Shaping a minibinder for a putative glyoxalase from Aliivibrio

The surface covered by this binder spanned parts of two helices on the target, along with neighboring loops and strands, and mixed hydrophobic side chains with charged ones. The target was a putative glyoxalase/bleomycin resistance protein from Aliivibrio, and the binder was a helical miniprotein of 84 residues. All structures and binding effects here are model predictions, not experimental results.

Target sequence: MTQFEHANLTVPNIDAAIAFLLNAAPDFRIKADQNPEGKQRWVHIGNNTCYFALQEPHDSLTSIDNRKPYQNIAINHIGMIVENLDSIQNKLLSLGYEQNGDITQEKYGRRIYFYDKAHFEWELVEYNSEKEEERYYYE

Starting binder: MSEESRKERGRRLLAALKEGDPAALAMVVNLAMAGENEELLEELQAARKEGAESELMRVALRILERAEREQRRRRRGRRGRRHQ

Predicted starting complex, target first:
Amino acid sequence: MTQFEHANLTVPNIDAAIAFLLNAAPDFRIKADQNPEGKQRWVHIGNNTCYFALQEPHDSLTSIDNRKPYQNIAINHIGMIVENLDSIQNKLLSLGYEQNGDITQEKYGRRIYFYDKAHFEWELVEYNSEKEEERYYYE
Amino acid sequence: MSEESRKERGRRLLAALKEGDPAALAMVVNLAMAGENEELLEELQAARKEGAESELMRVALRILERAEREQRRRRRGRRGRRHQ
């Protein structure tokens, strides 16, 4: 069965992403953290089924301010399914994380967006049904 | 914040890191960004020397040592900033 195995992301700060992800996705762990001599540091972070491959810009002139979702040809966001969105929202807010916009309410689920401390954006999704026909119902 | 309050905060964060609480790691990032990380860094370095370092304490130490290097680099004035 085909599955998403990983996404390779350039983030402004790997450590800020790690701290966010370990709090937003409790089953995530650091699978690898390497800093080869003469090369850029990279990290794999995820659970038993999927992970993010994280790196920082190879060119020090690149800035998060140049990332414009829905305007650049790129991946806009990646949704992560979480079990209890209210609990995670409250936890992230109490830790000083910035939420982007309001919760998006759908019939069988909710979506919320958070910035990490280096201002990279992450999407969290909660479904209140296990049925496929309900999870992907958009009418 | 007084030196005694910063030391107590550092001890609480150290204990939480040892217990594997990732909330403490988020607070470590907050301290690093605020430049308030010296006491916690010293505690983590001492724990490493004593062999009492947990996994999350190792991650925190990497974060704080990077932040210290970047703070020193910025003070030199001859290098561009590396963070966004």

The binder initially made contact through its second and fourth helices. Helix 2, from Pro22 to Met33, lay against the target's Ala19, Leu22, Asn23, Leu95, Tyr97 and Lys117. From helix 4, Ile63 rested on the target's Asp15, while Arg62 and Arg66 formed salt bridges with its Asp33 and Glu56. Each variant was made from the best design so far and compared with it.

The first swap, A23N in helix 2, sent computed binding sharply down. The binder's Ala23 had packed against the target's Leu95 and made a backbone hydrogen bond to the target's Asn23. Asparagine kept both and added a hydrogen bond to the target's Lys91, so the contacts did not explain the drop.

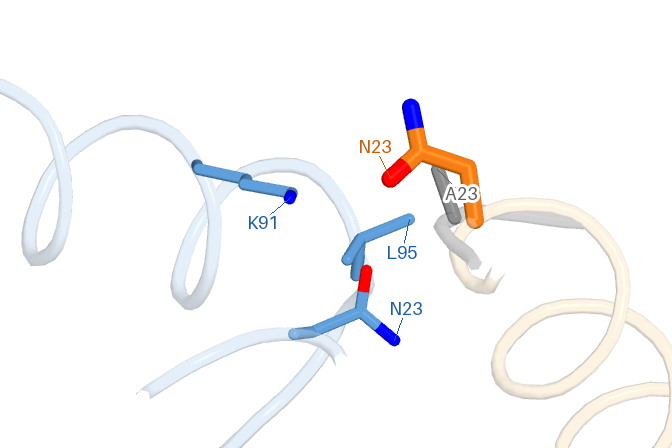
A23N beside the target's Asn23, Lys91 and Leu95, with the old side chain in gray, the new one in orange and target residues in blue. Here and below, any dashes link polar atoms that lie close in one sampled model; only those that persist from model to model count as bonds in the text.

A23D, at the same position, also ranked far lower. This time the binder could not be placed reliably on the target. Holding a charged carboxylate against Leu95 may have been costly, though both swaps also suggested a spot with little tolerance for anything larger than a methyl group.

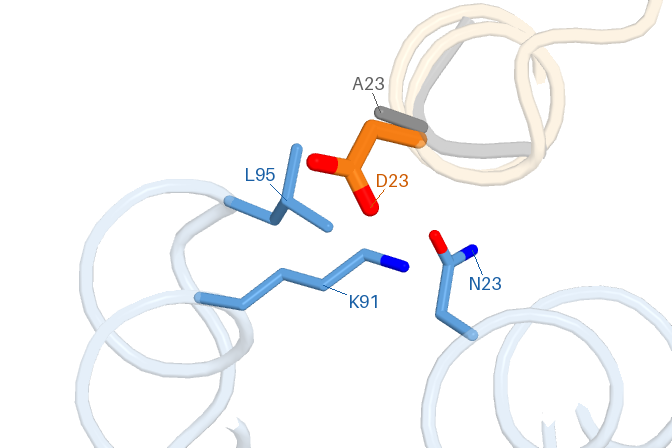
A23D laid onto the earlier pose, near the target's Asn23, Lys91 and Leu95.

A variant combining A23K, L25Y, R62I and Q84R was computed to be strongly unfavorable, and its placement was uncertain. It put long or bulky side chains where Ala23 had met the target's Leu95 and Leu25 had met its Ala19. It also removed the charge that paired Arg62 with the target's Asp33. Gln84, in the binder's tail, had no steady contact to lose.

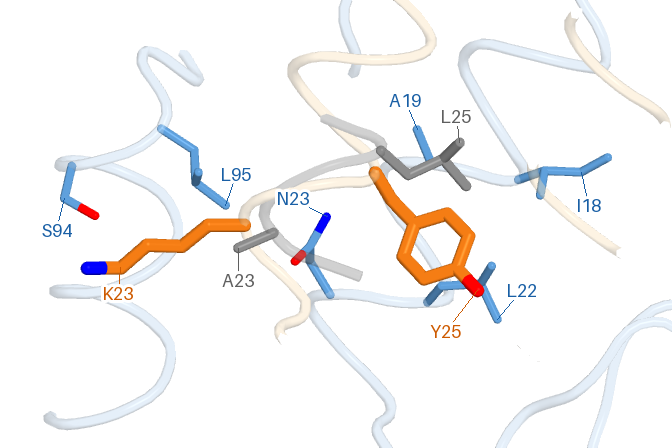
L25Y and A23K with the target's Ala19, Leu22, Asn23 and Leu95.

With A23S, L25W, L56R and R66I, computed binding fell steeply. No dependable pose emerged. Besides altering two packing residues in helix 2, the variant charged the binder's Leu56, which had only grazed the target's Leu22. Isoleucine also could not reproduce Arg66's salt bridge to the target's Glu56. No single swap could be blamed.

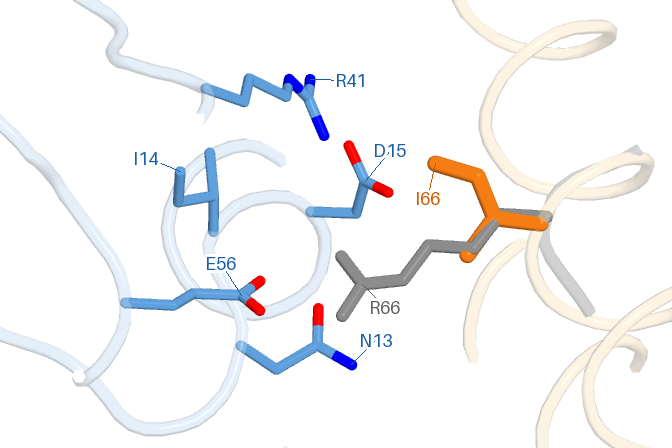
R66I laid onto the earlier pose, near the target's Asn13, Asp15, Arg41 and Glu56.

L25Q alone ranked much lower, leaving the binder without a well-defined position. Leu25 had packed on the target's Ala19, close to Ile18 and Leu22. Glutamine is similar in size but ends in a polar amide, probably a poor match for that greasy patch.

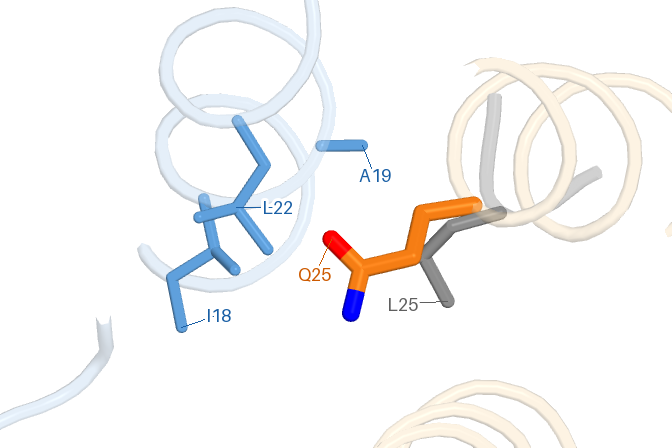
L25Q laid onto the earlier pose, facing the target's Ile18, Ala19 and Leu22.

Next came P22Y, and computed binding dropped a long way. Pro22 had nestled against the target's Leu22 and Asn23, with a backbone hydrogen bond to the latter. With tyrosine there, the model found no convincing pose. The large ring may not have fitted, or the helix may have needed proline's rigidity near its start.

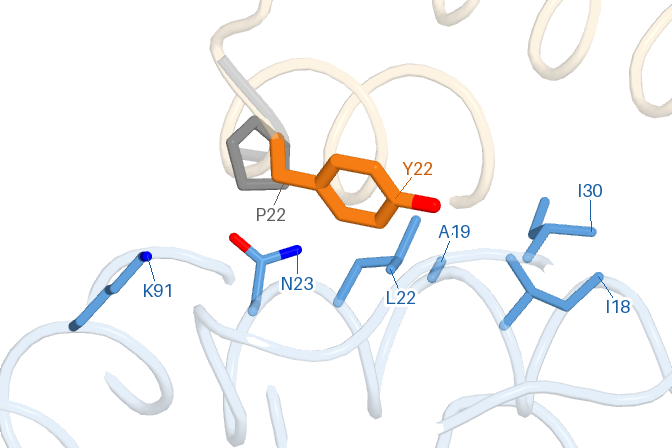
P22Y laid onto the earlier pose, near the target's Ala19, Leu22 and Asn23.

Together, A23W, M27Q, R66S and R82N ranked far below the best design so far and gave no reliable complex. Ala23 and Met27 had both touched the target's Leu95, and one became much bulkier while the other became polar. Serine gave up Arg66's charge pairing, whereas Arg82 had made no lasting contact.

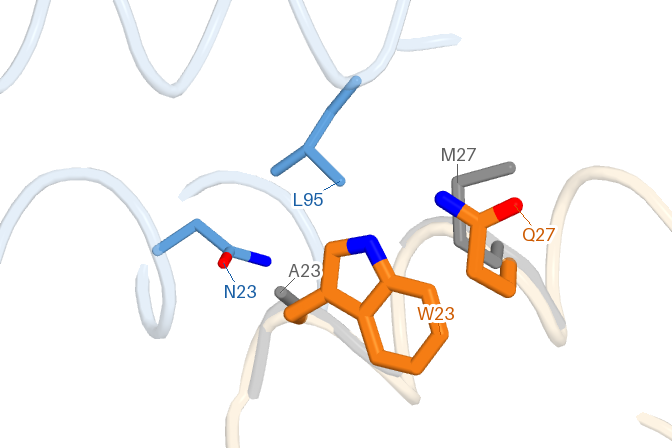
A23W and M27Q beside the target's Asn23 and Leu95.

The set L25V, A26F, V29I and R62M was computed to be highly unfavorable. The pose was unresolved even though every new residue was hydrophobic. Ala26 had sat against the target's Leu95 and Tyr97, where phenylalanine may have lacked room. The variant also shortened Leu25, enlarged Val29 next to the target's Lys117 and neutralized Arg62, so the cause stayed open.

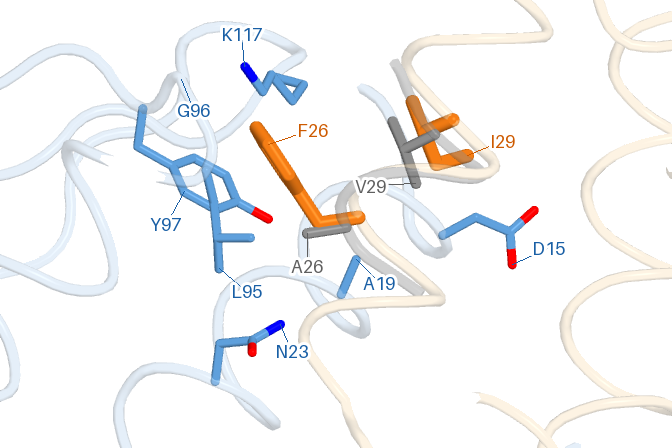
A26F and V29I laid onto the earlier pose, near the target's Ala19, Leu95, Tyr97 and Lys117.

A variant carrying L25F, M33I, R62H and R82K ranked lower. Phe25 reached the target's Ile18 and Leu22 as well as Ala19, but Ile33 only brushed Lys117, where methionine had packed. His62 lost the salt bridge to the target's Asp33, and position 82 remained uninvolved. Elsewhere, the binder's Val29 traded Lys117 for Asp15 and Ala19, Pro22 stopped packing on the target's Asn23, and Ala26 left Leu95. Helix 2 seemed to have shifted, gaining in one place and losing in others.

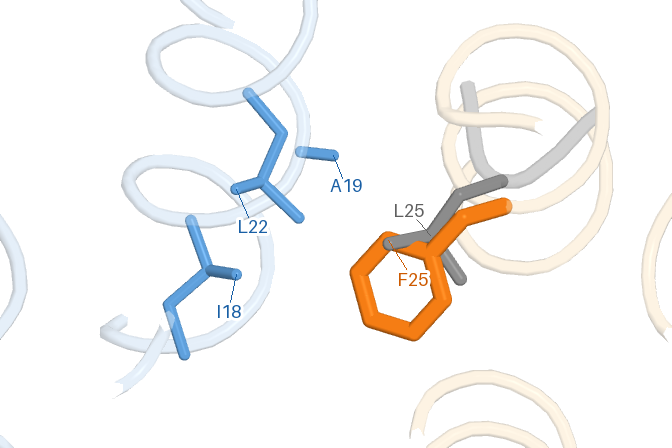
L25F with the target's Ile18, Ala19 and Leu22.

When A23L, N30E, I63K and R66I were combined, computed binding went down heavily and the binder's placement became unclear. Asn30 had hydrogen bonded to the backbone of the target's Leu95 and to Lys117. Glutamate might attract a lysine, but it cannot donate a hydrogen bond to a backbone carbonyl. The variant also enlarged Ala23, replaced Ile63 at the target's Asp15 and removed Arg66's charge.

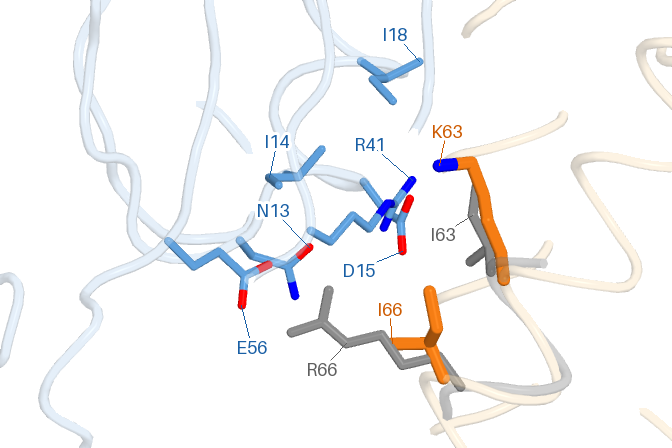
R66I and I63K laid onto the earlier pose, near the target's Asn13, Asp15, Arg41 and Glu56.

The combination M33E, A52K, E55L and V59I ranked higher and became the best design so far. In helix 4, Glu55 had made no steady contact, but leucine packed on the target's Ile30, a natural hydrophobic partner. Val59 had merely skimmed the target's Ile18 and Ile30, while the larger isoleucine settled against Asp15. Glu33 touched Lys117 only lightly, and loop position 52 had no steady contact before or after. Added packing from helix 4 was a plausible explanation, though no swap was tested alone. All four were carried forward.

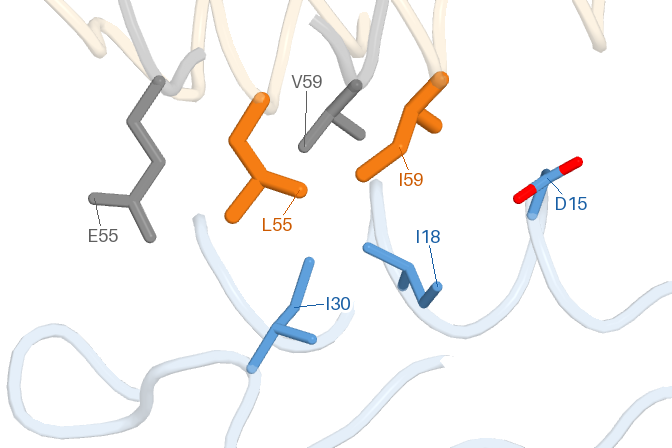
V59I and E55L with the target's Asp15, Ile18 and Ile30.

On that new background, P22S, M27V, R62F and R66K ranked far lower, with no trustworthy pose. Arg62 by then bridged the target's Asp15 and Asp33, which phenylalanine could not do. Lysine kept Arg66's charge, but with less reach toward the target's Asn13 and Glu56. Pro22 and Met27 both gave way to smaller residues, possibly thinning the packing of helix 2.

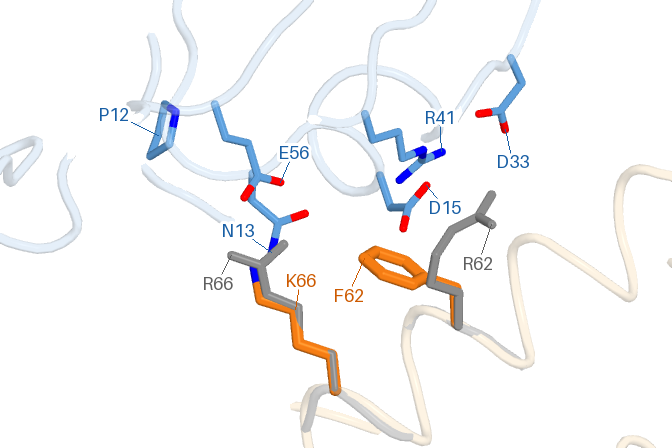
R62F and R66K laid onto the earlier pose, near the target's Asn13, Asp15, Asp33 and Glu56.

Q84R on its own left computed binding about the same and was not kept. Neither side chain made steady contact from the binder's tail, so the added charge apparently had little to act on.

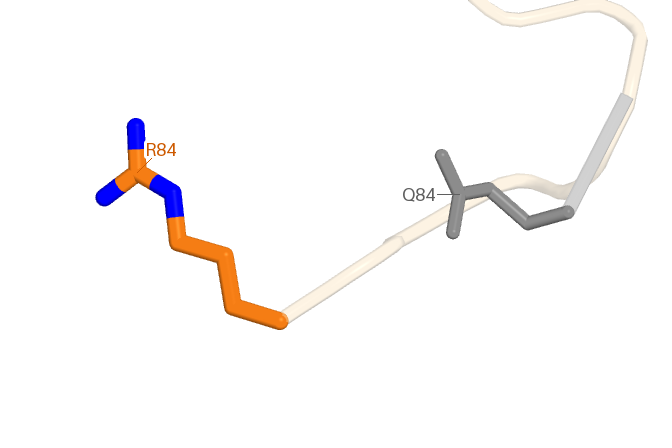
Q84R with the old binder laid onto the new pose and no target residue close enough to be drawn.

For A23S, V29Q, E33A and R62V, computed binding went far down. The model could not settle on a pose. The variant added a hydroxyl beside the target's Leu95, changed both Val29 and Glu33 near its Lys117, and removed both of Arg62's salt bridges. Their separate effects could not be told apart.

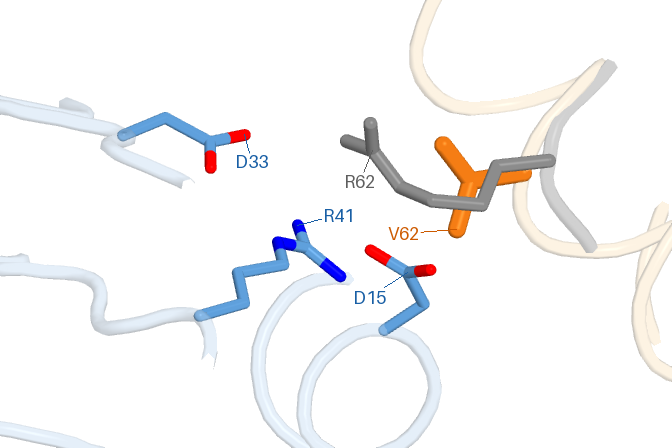
R62V laid onto the earlier pose, near the target's Asp15, Asp33 and Arg41.

The single swap V29A was computed to be favorable and was carried forward. Valine had packed on the target's Lys117, whereas alanine hardly reached it. In the new model, the binder's Glu33 formed a salt bridge with that lysine, and Arg66 gained a hydrogen bond to the backbone of the target's Pro12. The smaller side chain may have let the binder seat more closely, and alanine also suits a helix better than valine does.

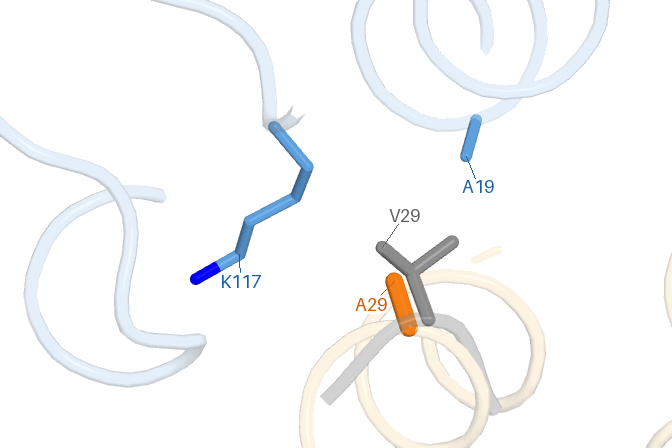
V29A with the target's Ala19 and Lys117.

A variant with L25F, A26R, N30G and E33Y ranked much lower and bound in a different predicted pose. Phe25 left the target's Ala19 for His119, and Arg26 lay on Pro12, His119 and Phe120 instead of Leu95 and Tyr97. Gly30 made a backbone hydrogen bond to the target's Asn13 in place of asparagine's bonds to Leu95 and Lys117. Tyr33 packed on Asn13, Asp15, Ala16 and Lys117 but lost the salt bridge. These new contacts evidently did not make up for the original arrangement.

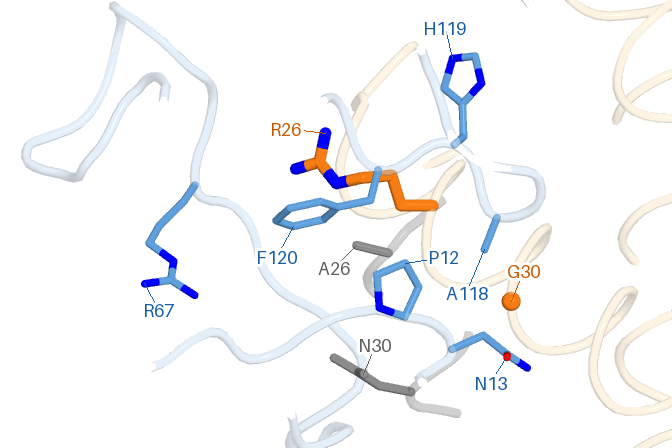
A26R and N30G, with the old binder laid onto the new pose, near the target's Pro12, Asn13, His119 and Phe120.

The best design overall carried V29A, M33E, A52K, E55L and V59I. It ranked higher than the start, and its interface was predicted with confidence.

Final binder: MSEESRKERGRRLLAALKEGDPAALAMVANLAEAGENEELLEELQAARKEGKESLLMRIALRILERAEREQRRRRRGRRGRRHQ

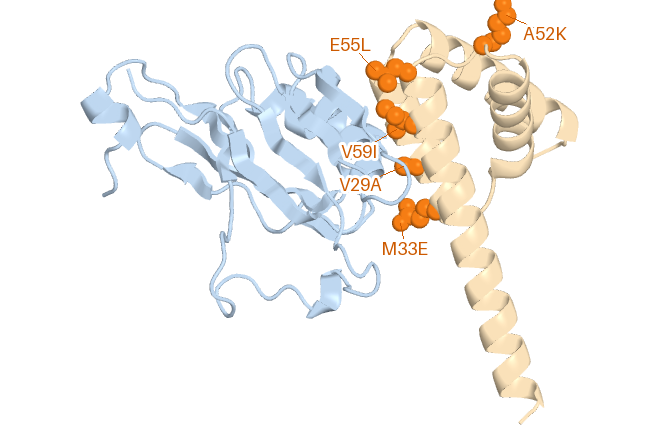
The final complex, with the target in pale blue, the binder in pale orange and side chains that differ from the start as orange spheres.

For this target, the predictions favored a compact, mostly nonpolar face on the binder's helix 2. That meant Pro22 against the target's Leu22 and Asn23, Leu25 on its Ala19, and alanines at 23 and 26 beside its Leu95. They also favored alanine over valine at 29, with Asn30 hydrogen bonding to Leu95's backbone and Lys117, and Glu33 pairing with that lysine. On helix 4, the preferred design used Leu55, Ile59 and Ile63 to cover the target's Ile30, Ile18 and Asp15, and kept Arg62 and Arg66 for its Asp15, Asp33 and Glu56.

The clearest things to avoid were tyrosine at 22, asparagine or aspartate at 23 and glutamine at 25. Every variant that enlarged Ala26 or replaced Asn30, Arg62 or Arg66 also ranked lower, although those swaps always came with others. Extra contacts alone were no guarantee of better computed binding.